Interviewer: A proline, with its rigid ring, sits in a loop beside the strands of this site on aminomethyltransferase from Pseudoalteromonas. The target sequence is: MTTQVPQLFGSHQNAYTGANEFAQMNDRTIIDVTGSAALPYLQTLISSDVRHLTVPGMGLRCTAKVNDHEIAFELYYFTELAFRIFVDNDIAPALVAALSEGEESHDIDVITRGDLRILALRGDDAFKTVLAEFSLTPGIILTGEQQRYARQAGNVFLTATHLESHKGYELVAKADELAKWQSRFIGLGFSEQAELLV

The starting design, a 79-residue minibinder, is: MTVIERLTLEYKNELERRGYRVIDVMVLEFFDIKKTLIIFRAFTPEGEGEVIVVVVVDEGGILKIKVYKKKVPPEDIPQ

The predicted pose of the binder on its target:
């Protein structure tokens, strides 16, 4: 009986209804990879062709093979010298270890960004709010693809995600910057939640 | 004005003086290793492509400048 799938795996969760919400998310680790060998080294680990990322801010959901396990994460491209990774906390140490092996023989730095926090935003008004507050155009890849897009807007690294039937956005910044945005979103009618479930 | 802010303005102005149209600037700070990347996206003076200019600033004051000319397919260009 397919109903034996635990509720926590998402197949039987109630659908999100479009409520305007935000939450500080603590479920992922942010890793930056910089250096002249960032692209070639990442390509040795990642199964899909990273060279298809050609526009700053493009993101990719990808996998890497680490010690005979496949690890899934999100990769954002800024240049061939700079990438940002979002990976679940429980698998981040394995990914960091695999990336850090490259520091000895390649010109790269692997930096766990413990100074950055993630504020997730969703809701029926989230798209137009993000466009207005960050001066984005509607034609950016935020709107319809499995592809992800990120933009550095001042002190905020903004990404677009898909959360079931609604688009979601994440603001990544230092805590004091996100406190300003939390206040702003409250003023715009968004409700704070403990977390946003996928 | 911080050093990074000054360098950002200086390089933006130099690119524009050379006829590039700067369309985006990204600053990525890596305080743990005291390295900063200032990343410019700009259309070429001819208007047929993009360049990515990366100014690397570190604790020693050593600057590296990397220039990448990108062939950007129309469907991948942000609107």
């Amino acid at each position: 009986m397919t109903t034996q799938v635990p509720q926590l795996f998402g197949s039987h969760q109630n659908a999100y209804t479009g409520a305007n919400e935000f939450a500080q998310m603590n479920d992922r680790t942010i890793i930056d990879v910089t250096g002249s060998a960032a692209l070639p080294y990442l390509q040795t680990l990642i199964s899909s062709d990273v060279r298809h990322l050609t526009v700053p801010g493009m993101g990719l959901r990808c996998t890497a093979k680490v010690n005979d396990h496949e690890i899934a994460f999100e990769l954002y491209y800024f240049t061939e010298l700079a990438f940002r990774i979002f990976v679940d906390n429980d698998i981040a140490p394995a990914l960091v270890a695999a990336l850090s092996e490259g520091e000895e023989s390649h010109d790269i730095d692997v930096i766990t960004r413990g100074d950055l926090r993630i504020l997730a935003l969703r809701g029926d008004d989230a798209f137009k709010t993000v466009l207005a507050e960050f001066s984005l155009t509607p034609g950016i890849i935020l709107t319809g693809e499995q592809q992800r897009y990120a933009r550095q807007a001042g002190n905020v690294f903004l990404t677009a995600t898909h959360l079931e039937s609604h688009k979601g956005y994440e603001l990544v910044a230092k805590a004091d910057e996100l406190a300003k945005w939390q206040s702003r979103f409250i003023g715009l009618g968004f409700s704070e939640q403990a977390e946003l479930l996928v | 004005m911080t050093v990074i802010e000054r360098l950002t303005l200086e390089y933006k102005n130099e690119l524009e003086r050379r006829g590039y149209r700067v369309i985006d600037v990204m600053v990525l700070e890596f305080f743990d290793i005291k390295k900063t990347l200032i990343i410019f996206r700009a259309f070429t003076p001819e208007g047929e492509g993009e360049v990515i200019v990366v100014v690397v600033v570190d604790e020693g004051g050593i600057l590296k400048i990397k220039v990448y000319k990108k062939k950007v397919p129309p469907e991948d260009i942000p609107q």

How are its mutants judged?

Designer: Nothing is measured in a lab: both the structures and the effects are computed predictions. Each mutant is compared with the baseline, the best design so far, and every mutation is in the binder.

Interviewer: What does valine 72 to arginine do?

Designer: It is predicted to impair binding. A compact hydrophobic side chain on the binder's fourth strand becomes long and positively charged. Neither this mutant nor the starting design is placed reliably on the target, so contacts cannot explain the loss.

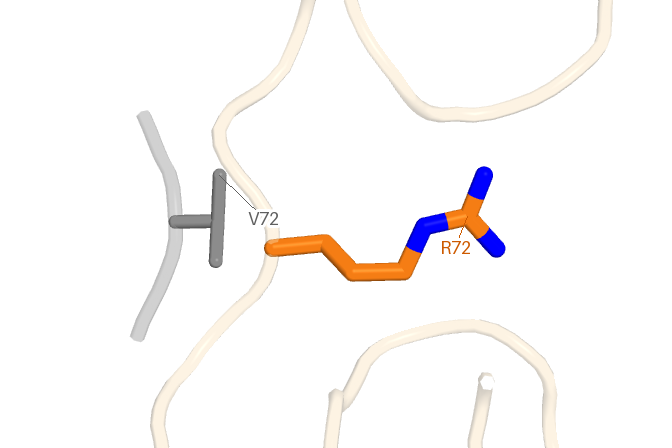
Valine 72 to arginine, with the old binder overlaid on the new pose, the old side chain gray and the new one orange; target residues, blue in close-ups, are too distant to appear. Throughout, dashed lines are the polar contacts of just the one model drawn; only those that persist from model to model count as bonds in the text.

Interviewer: And leucine 28 to valine, on the first strand?

Designer: That is predicted to be neutral. Valine is one carbon shorter and generally suits strands, but the binder's position stays uncertain, and the baseline keeps leucine.

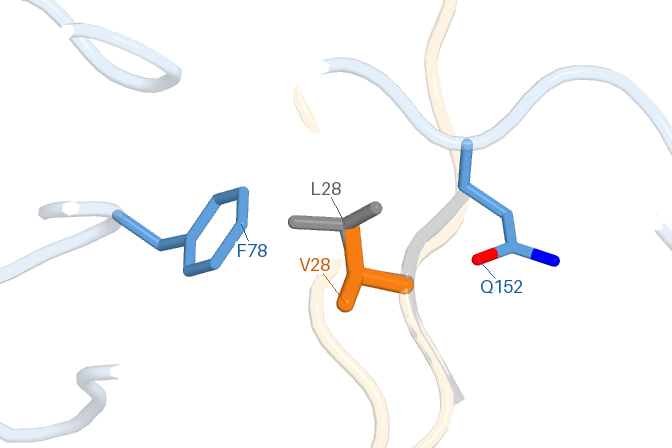
Leucine 28 to valine, with the old binder overlaid on the new pose, beside target Phe78 and Gln152.

Interviewer: What about phenylalanine 31 to tyrosine?

Designer: It ranks about level with the baseline. This loop residue keeps its aromatic ring and gains a hydroxyl. Without a dependable model of the complex, I cannot say whether that group finds a partner.

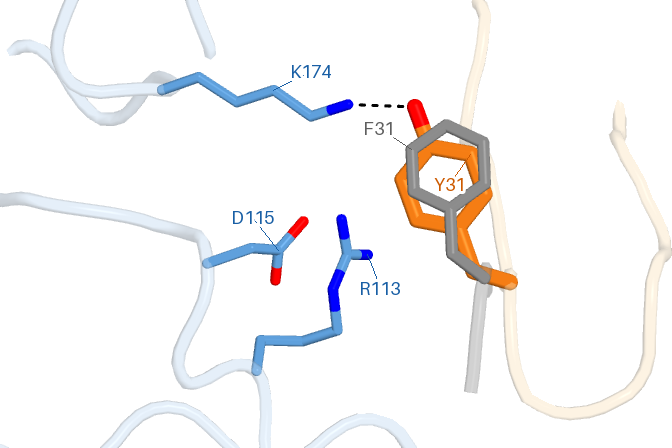
Phenylalanine 31 to tyrosine, with target Arg113, Asp115 and Lys174.

Interviewer: How does leucine 28 to lysine fare?

Designer: The predicted effect is negative. Since valine is tolerated here, this strand position may prefer a hydrophobic side chain to a charged one. That is an inference from the rankings, as the docking remains unresolved.

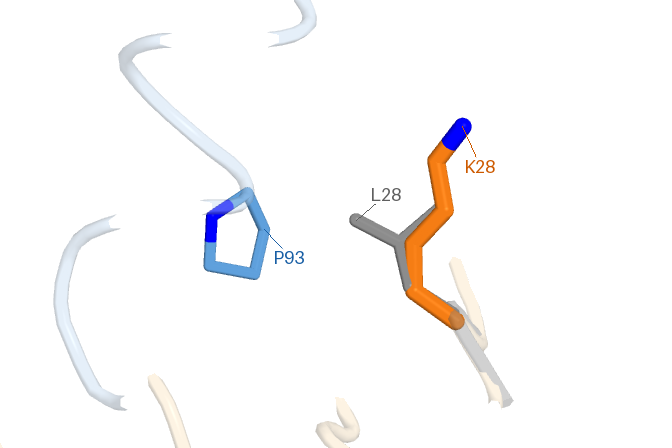
Leucine 28 to lysine, with the old binder overlaid on the new pose, beside target Pro93.

Interviewer: Further along that strand, what about phenylalanine 30 to asparagine?

Designer: This mutant scores below the baseline. A small polar amide replaces a broad aromatic ring, perhaps removing useful packing surface, though neither version has trustworthy contacts to confirm it.

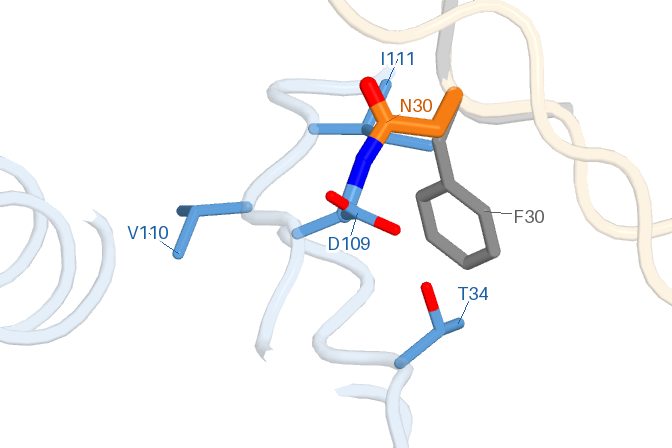
Phenylalanine 30 to asparagine, with the old binder overlaid on the new pose, beside target Thr34, Asp109, Val110 and Ile111.

Interviewer: Suppose valine 25 to glutamine is combined with tyrosine 68 to methionine.

Designer: The pair is predicted to be neutral. The first strand gains a polar amide, while the fourth trades a ring for a flexible, sulfur-containing chain. No clear binding arrangement emerges, and neither mutation is kept.

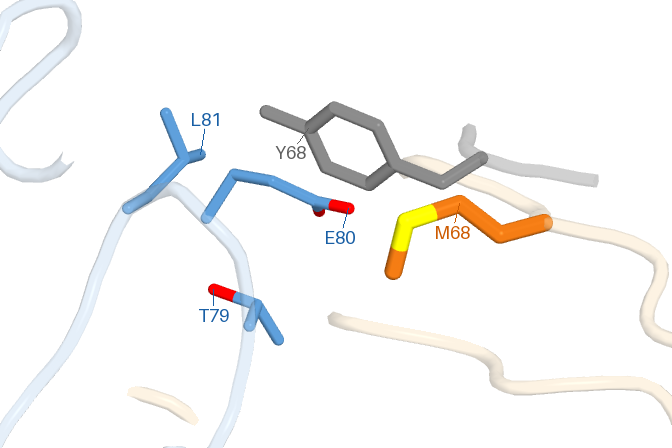
Tyrosine 68 to methionine, with target Thr79, Glu80 and Leu81.

Interviewer: And valine 54 to glutamine with aspartate 76 to tryptophan?

Designer: Together they are predicted to be deleterious. The third strand loses a branched hydrophobic residue, and a loop exchanges a negative charge for a bulky ring. Either could be responsible, and the uncertain structures cannot separate them.

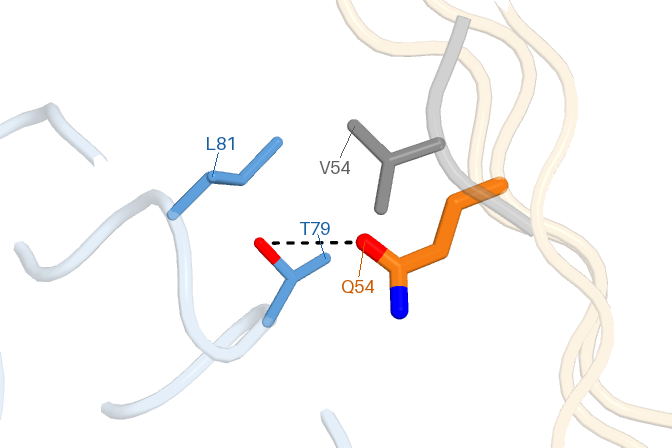
Valine 54 to glutamine, with target Thr79 and Leu81.

Interviewer: What happens with aspartate 24 to alanine?

Designer: It ranks worse. Alanine removes a carboxylate from the first strand, so the negative charge may be useful there, although no partner can be assigned with confidence at this stage.

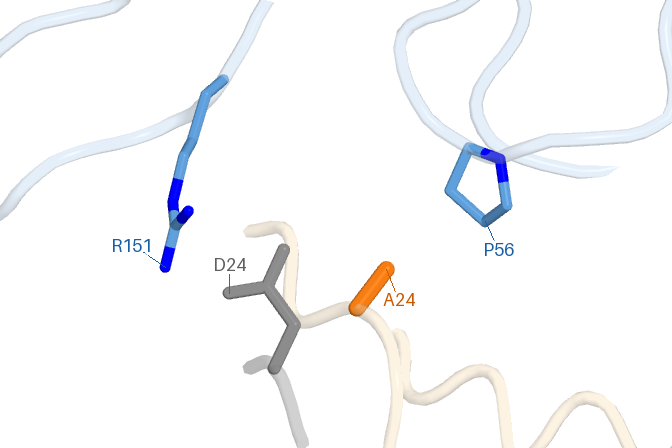
Aspartate 24 to alanine, with target Pro56 and Arg151.

Interviewer: What does tyrosine 68 to valine do?

Designer: It scores about the same as the baseline. Losing both ring and hydroxyl from the fourth strand has no evident cost while the binder lacks a settled position.

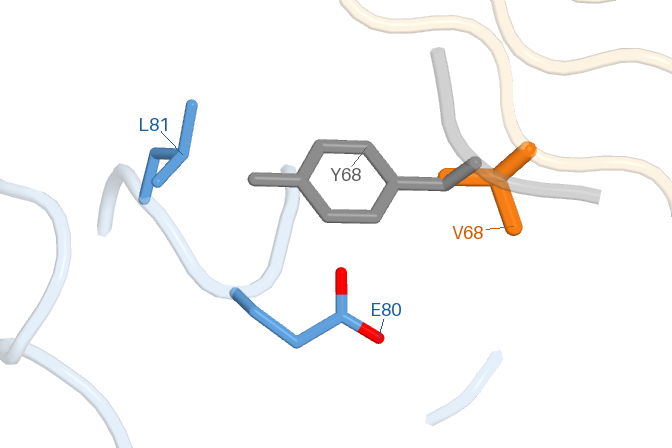
Tyrosine 68 to valine, with target Glu80 and Leu81.

Interviewer: And tyrosine 68 to leucine?

Designer: The predicted effect is again neutral. Leucine reaches further than valine and offers more hydrophobic surface, yet the placement is still ambiguous.

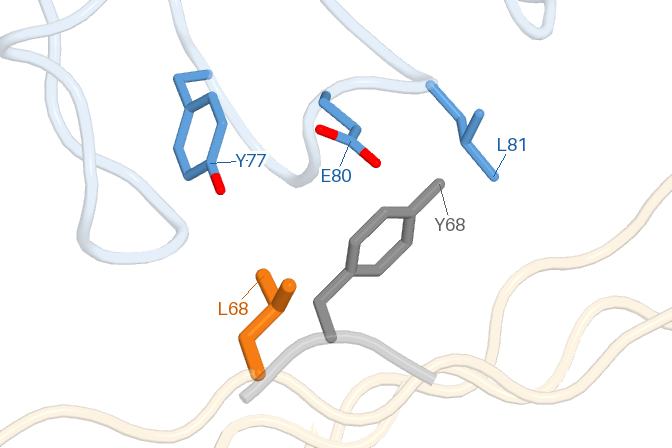
Tyrosine 68 to leucine, with target Tyr77, Glu80 and Leu81.

Interviewer: How about tyrosine 68 to methionine with glutamine 79 to asparagine?

Designer: The ranking is essentially unchanged. Methionine again replaces the ring, and the amide at the binder's tail shortens by one carbon. In this poorly defined complex, position 68 appears indifferent among the side chains tried.

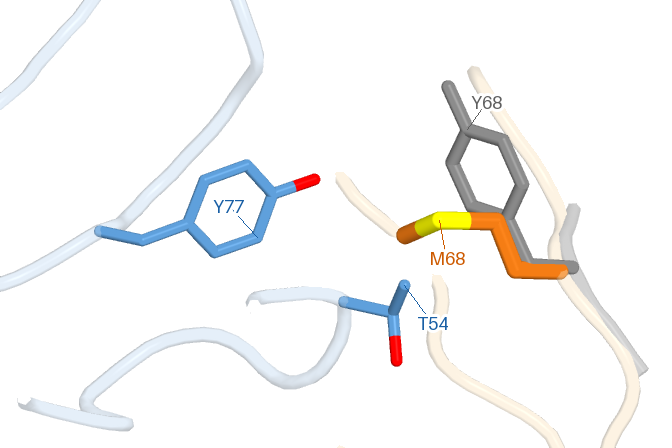
Tyrosine 68 to methionine, with the old binder overlaid on the new pose, beside target Thr54 and Tyr77.

Interviewer: What comes of lysine 66 to threonine?

Designer: It is predicted to be neutral. A short, strand-friendly residue replaces a long cationic one on the fourth strand without resolving how the binder docks. The starting design is still the baseline.

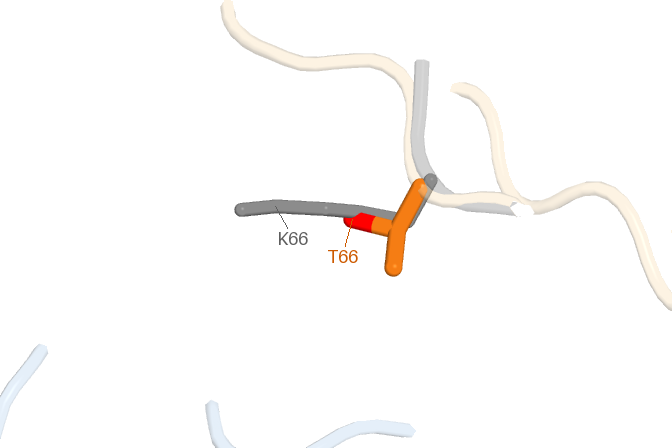
Lysine 66 to threonine, with the old binder overlaid on the new pose and no target residue near enough to draw.

Interviewer: On the second strand, what about arginine 41 to threonine?

Designer: It is predicted to improve binding greatly, and it becomes the baseline. With arginine there is no reliable placement; with threonine there is one, in which Thr41 just grazes target Val55 and Pro56, the loop proline. Such light contact hardly explains so large a gain. More likely, the long, charged arginine keeps the binder's sheet from settling against this hydrophobic loop, and threonine makes room.

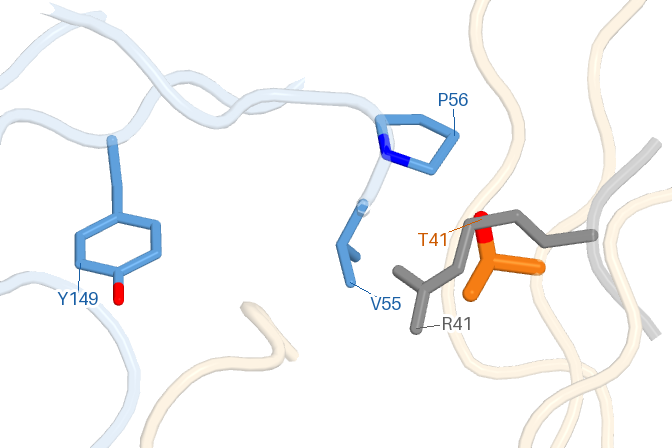
Arginine 41 to threonine, with target Val55, Pro56 and Tyr149.

Interviewer: With Thr41 in place, what does valine 53 to threonine do?

Designer: This mutant scores far above the baseline and is carried forward. On the binder's third strand, Val53 rests against target Pro56, whereas Thr53 lies against target Thr79. The two side chains have nearly the same shape, but threonine swaps a methyl for a hydroxyl, which may suit a more polar neighbour.

Other contacts shift too. Binder Val51 now meets target Pro56, binder Tyr68 takes over from Lys66 against target Leu81, and binder Lys70 hydrogen bonds to target Tyr77. Meanwhile, binder Met26 leaves target Gly57, and binder Val55 leaves target Thr79. The gain may therefore reflect a reseating of the whole sheet.

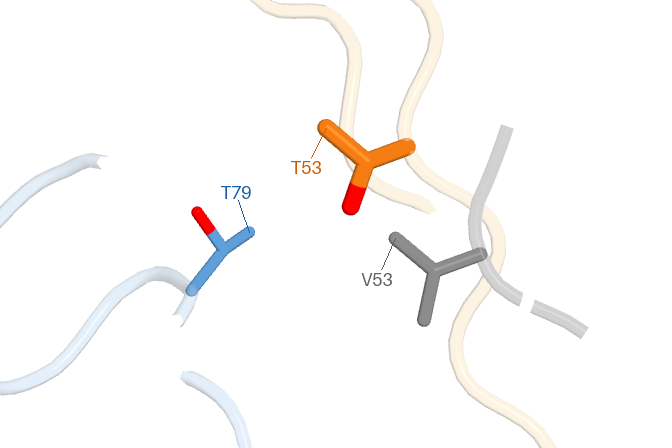
Valine 53 to threonine, with the old binder overlaid on the new pose, beside target Thr79.

Interviewer: What about isoleucine 33 to methionine together with leucine 37 to tyrosine?

Designer: The predicted effect is negative, so neither is kept. In the binder's loop, Met33 touches target Asp109 and Ile111 just as isoleucine does. On the second strand, Leu37 only brushes target Thr34, Thr79, Leu81 and Ala82, while the larger Tyr37 sits against Thr34 and Leu81.

Binder Thr53 gains a hydrogen bond to target Thr79, but those from binder Lys35 to target Thr34 and from binder Lys70 to target Tyr77 disappear. Binder Val72 also parts from target Val55. The new contacts may not repay those losses, though neither mutation can be blamed alone.

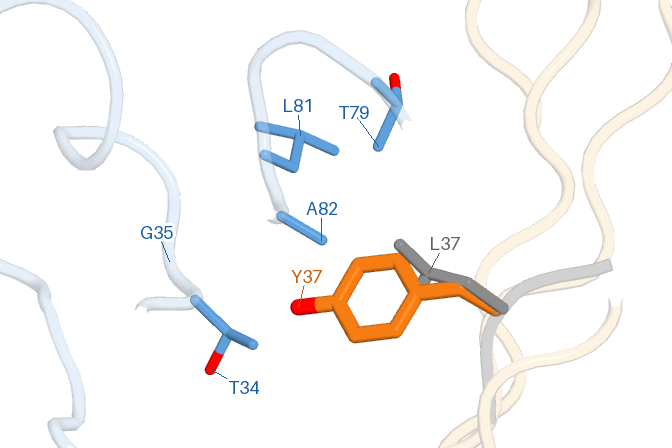
Leucine 37 to tyrosine, with target Thr34, Gly35, Thr79, Leu81 and Ala82.

Interviewer: How does threonine 41 to tryptophan compare?

Designer: It ranks far worse, and threonine stays. Where Thr41 skims target Val55 and Pro56, tryptophan presses on the proline, and binder Met26 and Ile39 both lose contact with that ring. Binder Val72 also loses target Thr54.

New contacts do form: binder Leu28 and Phe31 reach target Gln152 and Lys174, respectively, and binder Lys35 makes a salt bridge with target Asp109. They apparently fail to compensate. Arginine and tryptophan differ chemically but are both large, which suggests that bulk at position 41 holds neighbouring residues away from the proline.

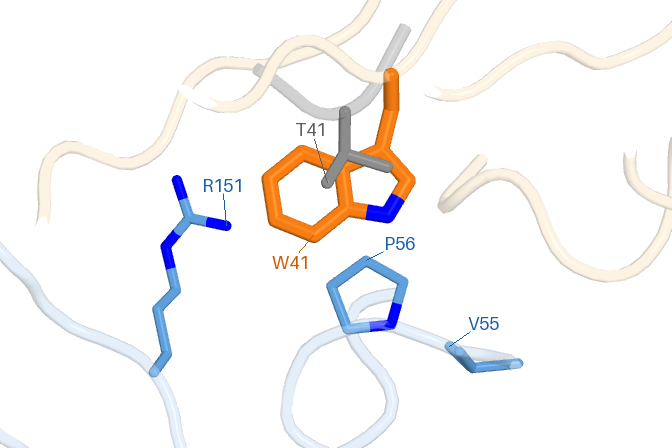
Threonine 41 to tryptophan, with target Val55, Pro56 and Arg151.

Interviewer: And leucine 28 to valine with aspartate 32 to glutamine?

Designer: The combination is predicted to be beneficial, and both mutations join the baseline. Binder Val28 keeps leucine's contact with target Phe78. In the binder's loop, Asp32 has no consistent partner, but Gln32 lies against target Ile111 and Arg113 and hydrogen bonds to target Asp115. A longer, neutral amide can donate a hydrogen bond to a carboxylate that aspartate would tend to repel.

Nearby, binder Glu29 gains a backbone hydrogen bond to target Arg113, and binder Phe30 and Phe31 meet target Ala82 and Asp115, respectively. Binder Met26 gives up target Phe78, and binder Val72 gives up target Val55. Glutamine is a tempting explanation, but valine's earlier neutral result comes from a different baseline, so the credit belongs to the pair.

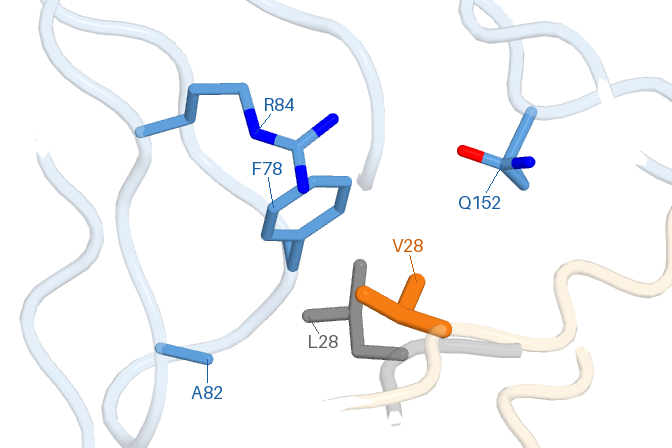
Leucine 28 to valine, with target Phe78, Ala82, Arg84 and Gln152.

Interviewer: Which design ranks best overall?

Designer: The one combining leucine 28 to valine, aspartate 32 to glutamine, arginine 41 to threonine and valine 53 to threonine. It scores far above the start, and its interface is predicted with confidence. Its sequence is: MTVIERLTLEYKNELERRGYRVIDVMVVEFFQIKKTLIIFTAFTPEGEGEVITVVVVDEGGILKIKVYKKKVPPEDIPQ

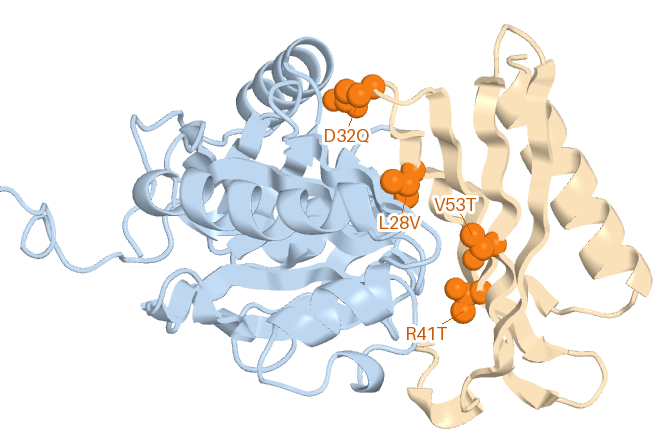
The whole final complex, with the target pale blue, the binder pale orange and side chains that differ from the start as orange spheres.

Interviewer: So what does this target want from a binder?

Designer: The predictions favor a sheet with a hydrophobic centre. Binder Met26, Ile39 and Val51 gather around target Pro56, while binder Val28 and Ile39 cover target Phe78. Alongside them, threonine is favored at binder position 41, apparently for its small size, and at 53, against target Thr79.

At one edge, binder Phe30 and Ile33 supply nonpolar surface to target Ile111, and binder Gln32 offers an amide to target Asp115. Binder Tyr68 meets target Leu81, though its alternatives are compared only before the binder has a settled position.

Polar partners complete the modelled interface. Binder Asp24 forms a salt bridge with target Arg151, which may explain the cost of alanine there. Binder Lys70 pairs with target Glu80 and Tyr77, and binder Lys35 and Asp76 hydrogen bond to target Thr34 and Thr54, respectively.

On the binder, the predictions disfavor lysine at 28, losing the ring at 30 or the acid at 24, and above all a bulky side chain at 41, facing the target's proline.